Side-chain variation at the interface between a nanobody and a recombinase domain

An isoleucine, set between a proline and a leuc­ine in a helical stretch, was the most distinctive residue of the site examined here. The target was a resolvase/invertase-type recombinase catalytic domain-containing protein from Actinomycetes, and the binder was a nanobody. All structures and binding effects described below were computed, and experiments would be needed to confirm them.

Target sequence: MKPLIYGYMRVASDAPDDELDDIEQQMRRFAEVEGFCYATTFYECQNGSQAAFNELAEELQRTESHHVVVPSMSHISAHPILLAHMVQRLELDAAAQVVELCDVR

Starting nanobody sequence: EVQLVESGGGLVQPGGSLTLSCAASGSTSNIVGRAWYRQAPGKKRELVAGIFSNGRTNYMDSVKGRFTISRDNAKNSVYLQMNSLRAEDTAVYYCAAADVDSDDAEVYWGQGTLVTVSS

Backbone model:
Amino acid sequence: MKPLIYGYMRVASDAPDDELDDIEQQMRRFAEVEGFCYATTFYECQNGSQAAFNELAEELQRTESHHVVVPSMSHISAHPILLAHMVQRLELDAAAQVVELCDVR
Amino acid sequence: EVQLVESGGGLVQPGGSLTLSCAASGSTSNIVGRAWYRQAPGKKRELVAGIFSNGRTNYMDSVKGRFTISRDNAKNSVYLQMNSLRAEDTAVYYCAAADVDSDDAEVYWGQGTLVTVSS
């Protein structure tokens, strides 16, 4: 049985729909190649918000899942100090790790 | 709601030392991390050192072994001890604080303090 993986991405207000679809397809392809079952994508719609990130963390705990894929770490935060905090929160709260699409060739 | 005030910048010769200080005031209960960044002319702002609420620290590679970040929670202050300074350390140094409150995350910045390393 393949482990679940969740997608997370931060959406710019002016991002075209086909660009968002392409990014999500890349994450789904990553899941297929790496042996995961792709569950769903969480979309963060505002800069400075972590509402969807909080929902992701709750979903990981609820489903006992441990894997998140992002297009790049900047989708979690563009600020290194916040990025480190949010990654550590997933590790502590759900024993979950985050992988970037850029980390896979 | 968080004010950050840096001090301790100045002119120093190569091989010298400086200590930067950053005092925080205002609503500091949701601060999850404190950091020093720097920006040299014509370059992007870069993280130099950070300290998290759990005490964990990190450093950029070029300052490891020379710089030490520390904090004094009673004074709401963080410090950057800079030793063995080099010309490439010349930059405006900024204090930063990461604030996480429920669904919102924000970074507060100080105004910066100039460090010049010159013979």
């Amino acid at each position: 049985m393949k482990p679940l993986i969740y997608g997370y991405m931060r959406v710019a207000s002016d991002a075209p729909d086909d660009e968002l679809d392409d990014i999500e397809q890349q994450m789904r392809r990553f899941a297929e190649v790496e042996g995961f079952c792709y569950a769903t994508t969480f979309y963060e719609c505002q800069n400075g918000s972590q509402a969807a990130f909080n929902e992701l963390a709750e979903e990981l705990q609820r489903t006992e899942s441990h894997h998140v894929v992002v297009p790049s770490m900047s989708h979690i935060s563009a600020h290194p100090i916040l990025l480190a905090h949010m990654v550590q929160r997933l590790e502590l709260d759900a024993a979950a790790q985050v992988v970037e699409l850029c980390d896979v060739r | 709601e968080v004010q950050l005030v840096e001090s301790g910048g100045g002119l120093v010769q190569p091989g010298g030392s400086l200590t930067l200080s950053c005092a925080a005031s205002g609503s500091t209960s949701n601060i999850v991390g404190r950091a020093w960044y720097r920006q040299a002319p014509g370059k992007k702002r870069e993280l130099v050192a950070g300290i998290f609420s759990n005490g964990r620290t990190n450093y950029m590679d070029s300052v490891k072994g020379r710089f030490t970040i520390s904090r004094d929670n009673a004074k709401n202050s963080v410090y950057l001890q800079m030793n063995s300074l080099r010309a490439e350390d010349t930059a405006v140094y900024y204090c930063a604080a990461a604030d996480v409150d429920s669904d919102d995350a924000e970074v507060y910045w100080g105004q910066g303090t100039l460090v010049t390393v010159s013979s």

Residues were numbered sequentially along each chain, without an antibody numbering scheme. In the starting model, target Ile81 lay against nanobody Phe52 in CDR2 and Ala98 in CDR3. Framework residues Tyr37 and Leu47 met target Pro80, and CDR1 Val32 rested on target His85. CDR3 also formed hydrogen bonds with target Gly48, Gln50 and Asn54 and covered target His79 and Leu82. Each mutant carried a single edit and was compared with the template, the best design up to that point.

The V32H edit in CDR1 gave a predicted loss of binding. Valine had rested against target His85, whereas the histidine mutant could not be placed reliably on the target. A larger, more polar ring may have fitted poorly in the space that valine occupied.

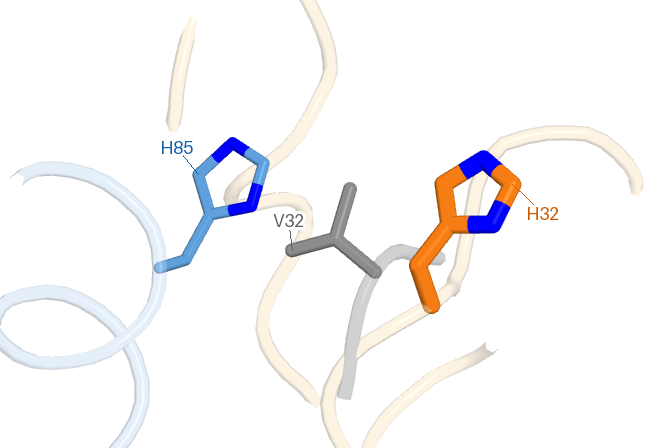
V32H beside target His85, with the mutant laid onto the earlier design's pose, the old side chain in gray, the new one in orange and the target in blue. In every panel, a dashed line is a polar contact in that particular model; some don't hold up in repeat predictions, and the text doesn't count them.

Predicted binding was essentially unchanged by F52W in CDR2. Phenylalanine had contacted target Ile81 and Ala84. Tryptophan kept these contacts, reached target His85 and donated a hydrogen bond to the Ile81 backbone. The cost of accommodating the larger ring may have offset these additions, and the template retained phenylalanine.

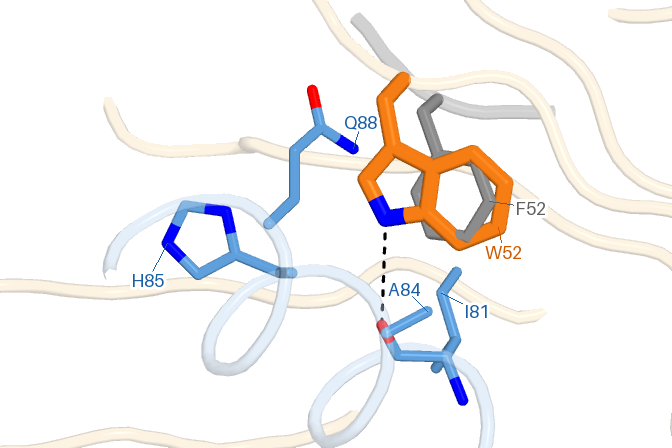
F52W with target Ile81, Ala84, His85 and Gln88.

For D103K in CDR3, the predicted effect was negative. The aspartate had paired its backbone with that of target Gln50, lain against target Ala51 and hydrogen-bonded to target Asn54. No dependable binding arrangement emerged with lysine. Its long, positively charged side chain cannot accept hydrogen bonds as a carboxylate does, which may have unsettled this closely fitted part of the loop.

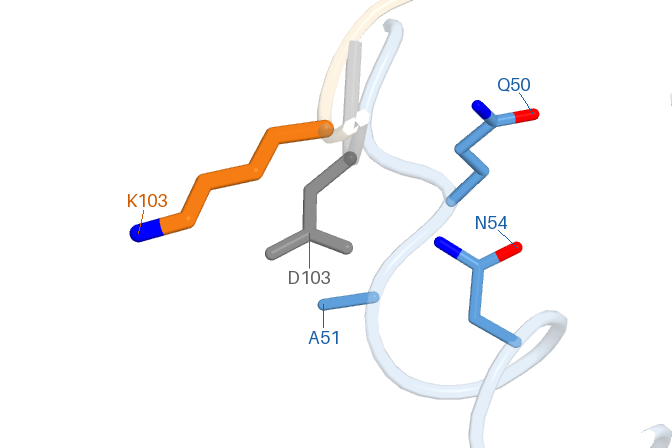
D103K with target Gln50, Ala51 and Asn54.

The CDR1 edit G33Y reduced predicted binding. Glycine had only grazed target Ile81, and the position of the tyrosine mutant on the target was uncertain. There may have been no room for a ring here, or the loop may have needed a backbone conformation that glycine adopts more easily.

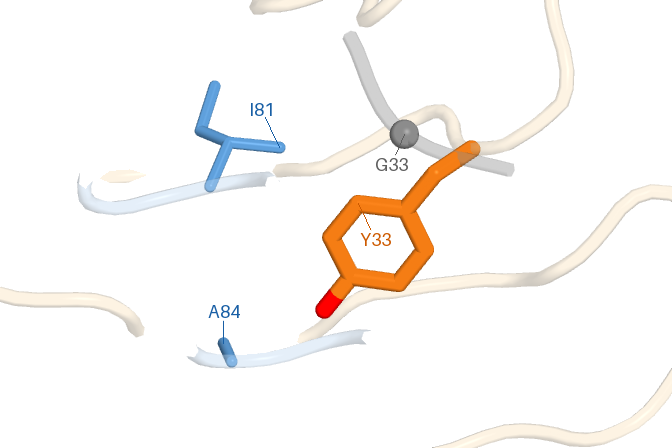
G33Y with target Ile81 and Ala84.

With S102G in CDR3 came a large predicted gain. The serine backbone had hydrogen-bonded to target Gln50 and Asn54, and in this model glycine kept only the bond to Asn54. Elsewhere, nanobody Tyr37 gained contact with target Ile81, and nanobody Phe52 with target Gln88. Since position 102 bonded through its main chain, the side chain was probably dispensable, and the freedom of glycine may have let the nanobody settle more favorably against the helix. This mutant became the template.

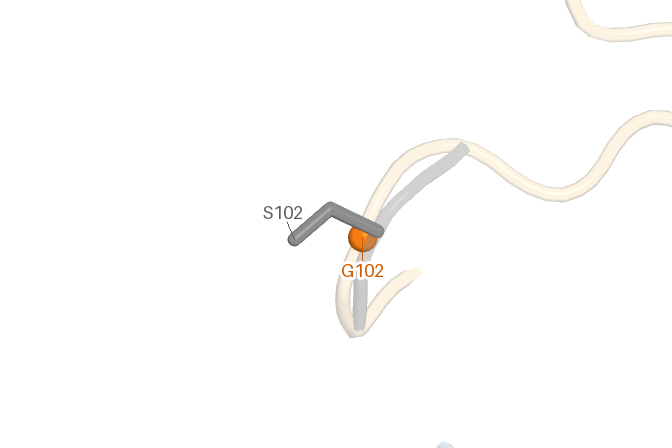
S102G, with no target residue close enough to be drawn.

Two positions along CDR3, D104G produced a large predicted loss. Aspartate and glycine alike made only marginal contact with target Gly48 and Gln50, although nanobody Phe52 lost its contact with target Gln88. The local contacts did not explain the result. Aspartate may have helped to shape the loop, or another glycine so near Gly102 may have left it too flexible.

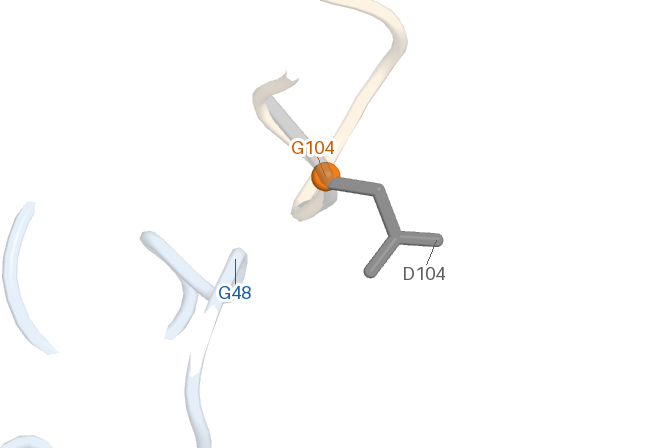
D104G with target Gly48.

The F52S mutant showed reduced predicted binding. In the template, this CDR2 phenylalanine lay across target Ile81, Ala84, His85 and Gln88, whereas serine made no lasting contact. Nanobody Tyr37 also lost both its packing against target Ile81 and its hydrogen bond to that residue's backbone, and nanobody Val107 parted from target Leu82. A small polar side chain apparently left the helix face uncovered and loosened other parts of the interface.

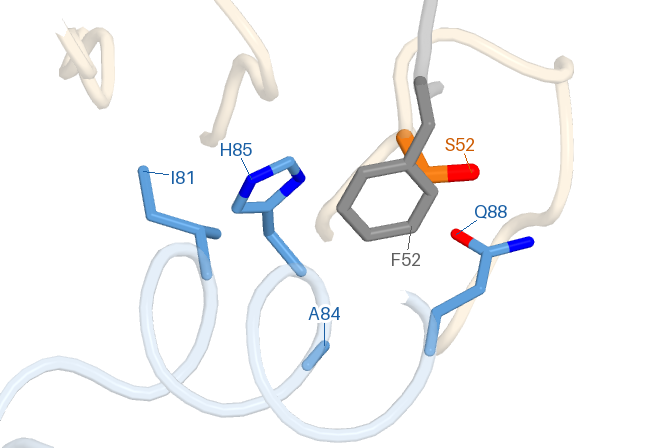
F52S with target Ile81, Ala84, His85 and Gln88.

The predicted effect of R56I, also in CDR2, was about neutral. Arginine had lain along target Gln88 and Leu92 and formed a salt bridge with target Glu91, while isoleucine merely brushed Gln88. The salt bridge therefore seemed to offer little net benefit, as is common when charged groups can be equally well solvated by water. The template kept arginine.

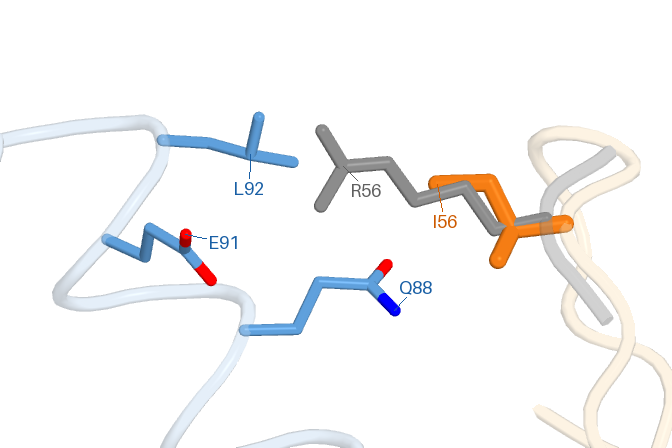
R56I with target Gln88, Glu91 and Leu92.

In CDR1, V32L greatly reduced predicted binding. Valine had contacted target His85, but the leucine mutant yielded no trustworthy model of the complex. Leucine preserves the hydrophobic character of valine, so this result and the histidine result together suggested a restriction on size or shape at position 32.

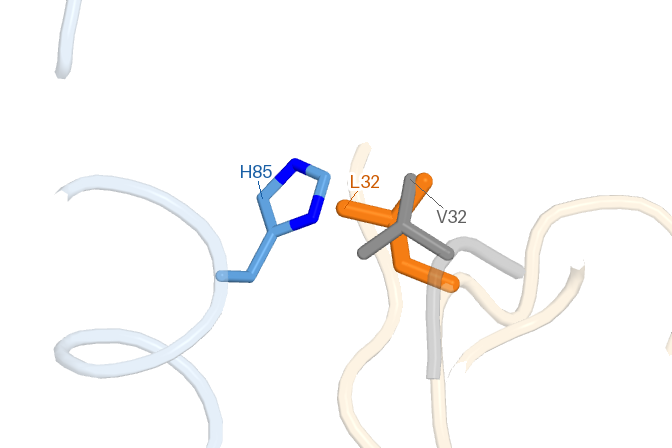
V32L with target His85.

The CDR3 edit V100N had a strongly negative predicted effect. Valine had sat at the edge of contact with target Gln50, Leu82 and His85, and with asparagine the nanobody could not be positioned with confidence. Such faint original contacts did not account for a loss of this size.

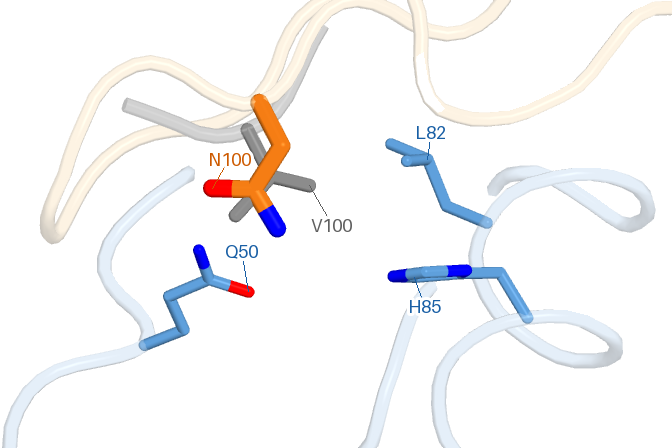
V100N with target Gln50, Leu82 and His85.

Predicted binding was improved by N58I in CDR2. Both asparagine and isoleucine only skimmed target Ala84, so no new contact explained the gain. One possibility was that a nonpolar side chain better suited the border of the hydrophobic patch around target Ile81 and Ala84. The edit was carried forward alongside S102G.

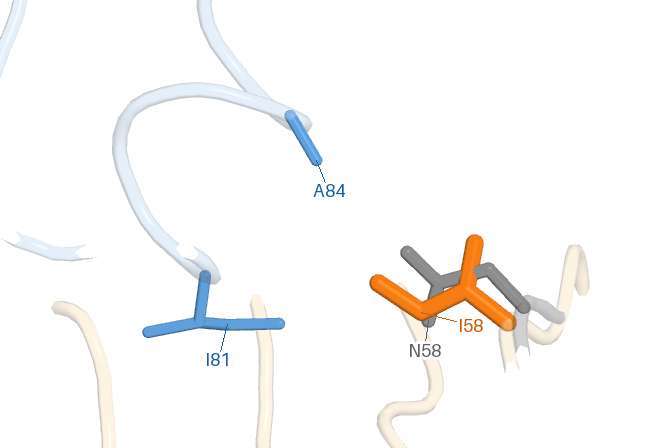
N58I with target Ile81 and Ala84.

On this template, F52Y led to a predicted loss. Phenylalanine had contacted target Ile81, Ala84 and His85. Tyrosine kept Ile81 and His85 and hydrogen-bonded to the Ile81 backbone, but it gave up Ala84, while nanobody Arg56 gained a hydrogen bond to target Gln88. The new bonds may have been too little to repay the desolvation of the hydroxyl and the loss of nonpolar packing.

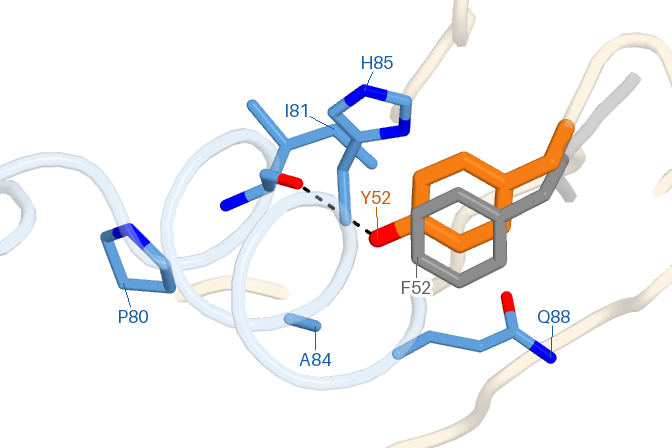
F52Y with target Pro80, Ile81, Ala84, His85 and Gln88.

The V100I edit left predicted binding about the same. The added carbon turned valine's glancing approaches to target Gln50, Leu82 and His85 into full packing contacts. Closer contact from this part of CDR3 thus brought no evident advantage, and valine stayed in the template.

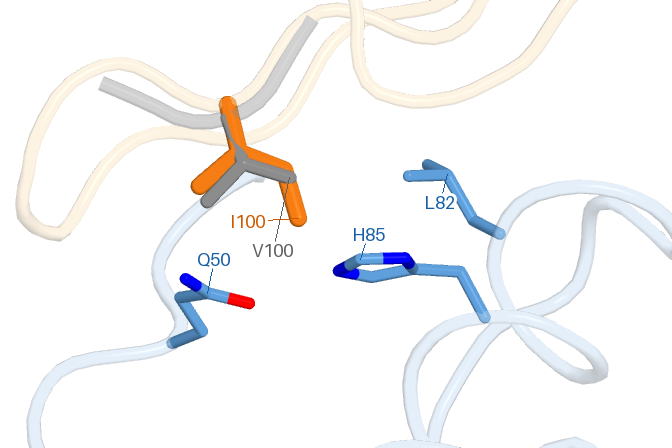
V100I with target Gln50, Leu82 and His85.

At the end of CDR1, A35S caused a large predicted loss. Alanine had fitted against target Ile81, which serine scarcely reached. Nanobody Tyr37 lost its packing and its hydrogen bond with Ile81, and nanobody Arg56 no longer lay against target Gln88. A new contact between nanobody Ile58 and target Ile81 did not compensate. A hydroxyl was probably poorly tolerated beside the target's hydrophobic side chain and may have shifted the way it sat against the nanobody.

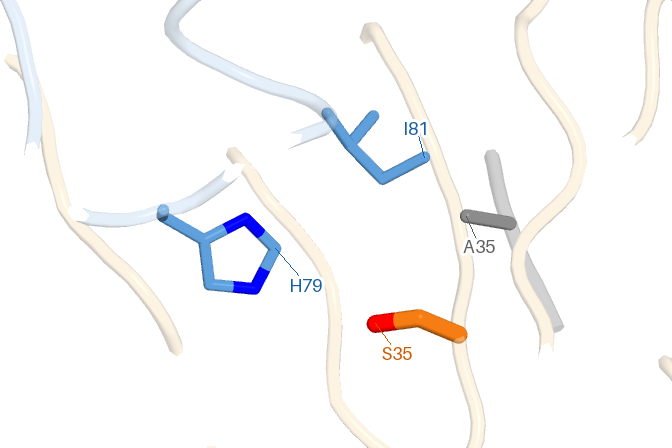
A35S with target His79 and Ile81.

For F52L in CDR2, the predicted effect was positive. Where phenylalanine had covered target Ile81, Ala84 and His85, leucine covered Ala84, His85 and Gln88, and nanobody Arg56 ceased to pack against Gln88. A branched aliphatic side chain may have followed the helix surface more comfortably than a flat ring. Notably, leucine, phenylalanine and tryptophan all contacted target Ala84, whereas the less favorable serine and tyrosine did not. F52L joined S102G and N58I in the template.

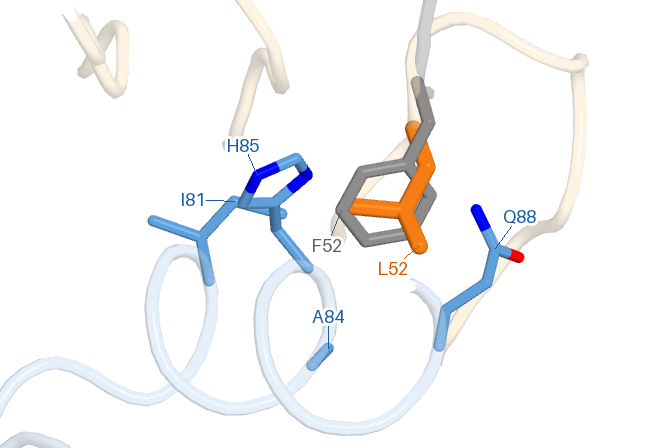
F52L with target Ile81, Ala84, His85 and Gln88.

Predicted binding was sharply reduced in the V100Y mutant. In place of valine's light contacts with target Gln50, Leu82 and His85, tyrosine pressed against target Gln50 and Met86 and hydrogen-bonded to target Asn54 and Arg89. Nanobody Leu52 also gained contact with target Ile81. However, the backbone of nanobody Gly102 lost a hydrogen bond to target Gln50 that was present in this template, and nanobody Asp103 moved off target Ala51. The bulky ring appeared to make its own contacts at the expense of the adjoining CDR3 segment.

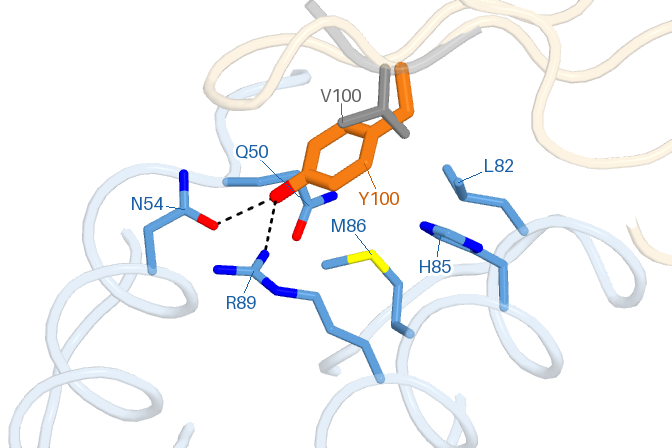
V100Y with target Gln50, Asn54, Leu82, His85, Met86 and Arg89.

At the same position, V100S made no appreciable difference to predicted binding. Serine exchanged valine's faint contacts for a hydrogen bond to target Gln50, and the backbone of nanobody Asp104 also bonded to that residue. Polarity alone was therefore unlikely to explain the loss with asparagine, and side-chain shape may have mattered more. The edit was not carried forward.

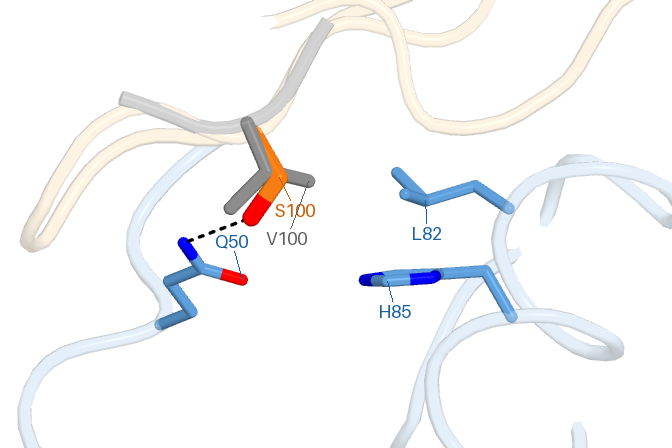
V100S with target Gln50, Leu82 and His85.

The best design overall combined S102G, N58I and F52L. It showed a large predicted gain over the starting nanobody, and its interface was modelled with moderate confidence.

Final nanobody sequence: EVQLVESGGGLVQPGGSLTLSCAASGSTSNIVGRAWYRQAPGKKRELVAGILSNGRTIYMDSVKGRFTISRDNAKNSVYLQMNSLRAEDTAVYYCAAADVDGDDAEVYWGQGTLVTVSS

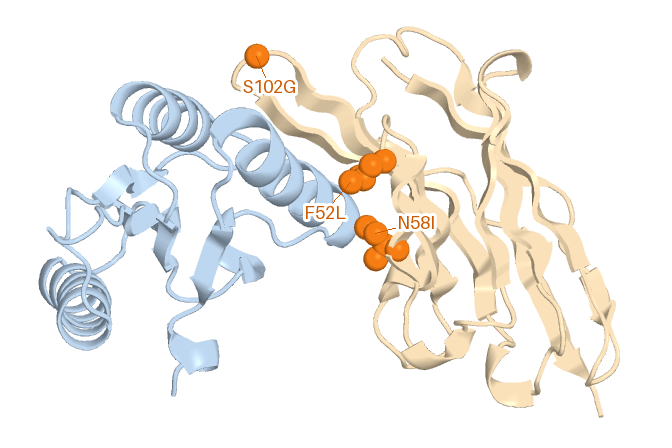
The whole final complex, with the target in pale blue, the nanobody in pale orange and the side chains that differ from the start as orange spheres.

Taken together, the predictions favored a closely fitted, largely nonpolar surface against the target segment from His79 to His85. Nanobody Ala35, Tyr37 and Leu47 accommodated target Pro80 and Ile81, while nanobody Ala98, Ala105 and Val107 covered target Leu82 and His79. CDR1 did best with its compact residues, Val32, Gly33 and Ala35. In CDR2, the preferred residues were leucine at 52, spanning target Ala84, His85 and Gln88, and isoleucine at 58. Nanobody Asn54 and Arg56 added polar contacts with target Gln88 and Glu91, respectively, although the salt bridge appeared dispensable.

Against target Gly48, Gln50 and Asn54, the predictions favored a CDR3 that bonded mainly through the backbone of residues 102, 103 and 105, with glycine at 102 and aspartate at both 103 and 104. Position 100 accepted valine, isoleucine or serine. The nanobody changes to avoid were larger side chains at 32 and 33, serine at 35, serine or tyrosine at 52, asparagine or tyrosine at 100, lysine at 103 and glycine at 104. Added hydrogen bonds did not by themselves improve predicted binding, which seemed to depend more on preserving the fit against the helix and the backbone pairing of CDR3.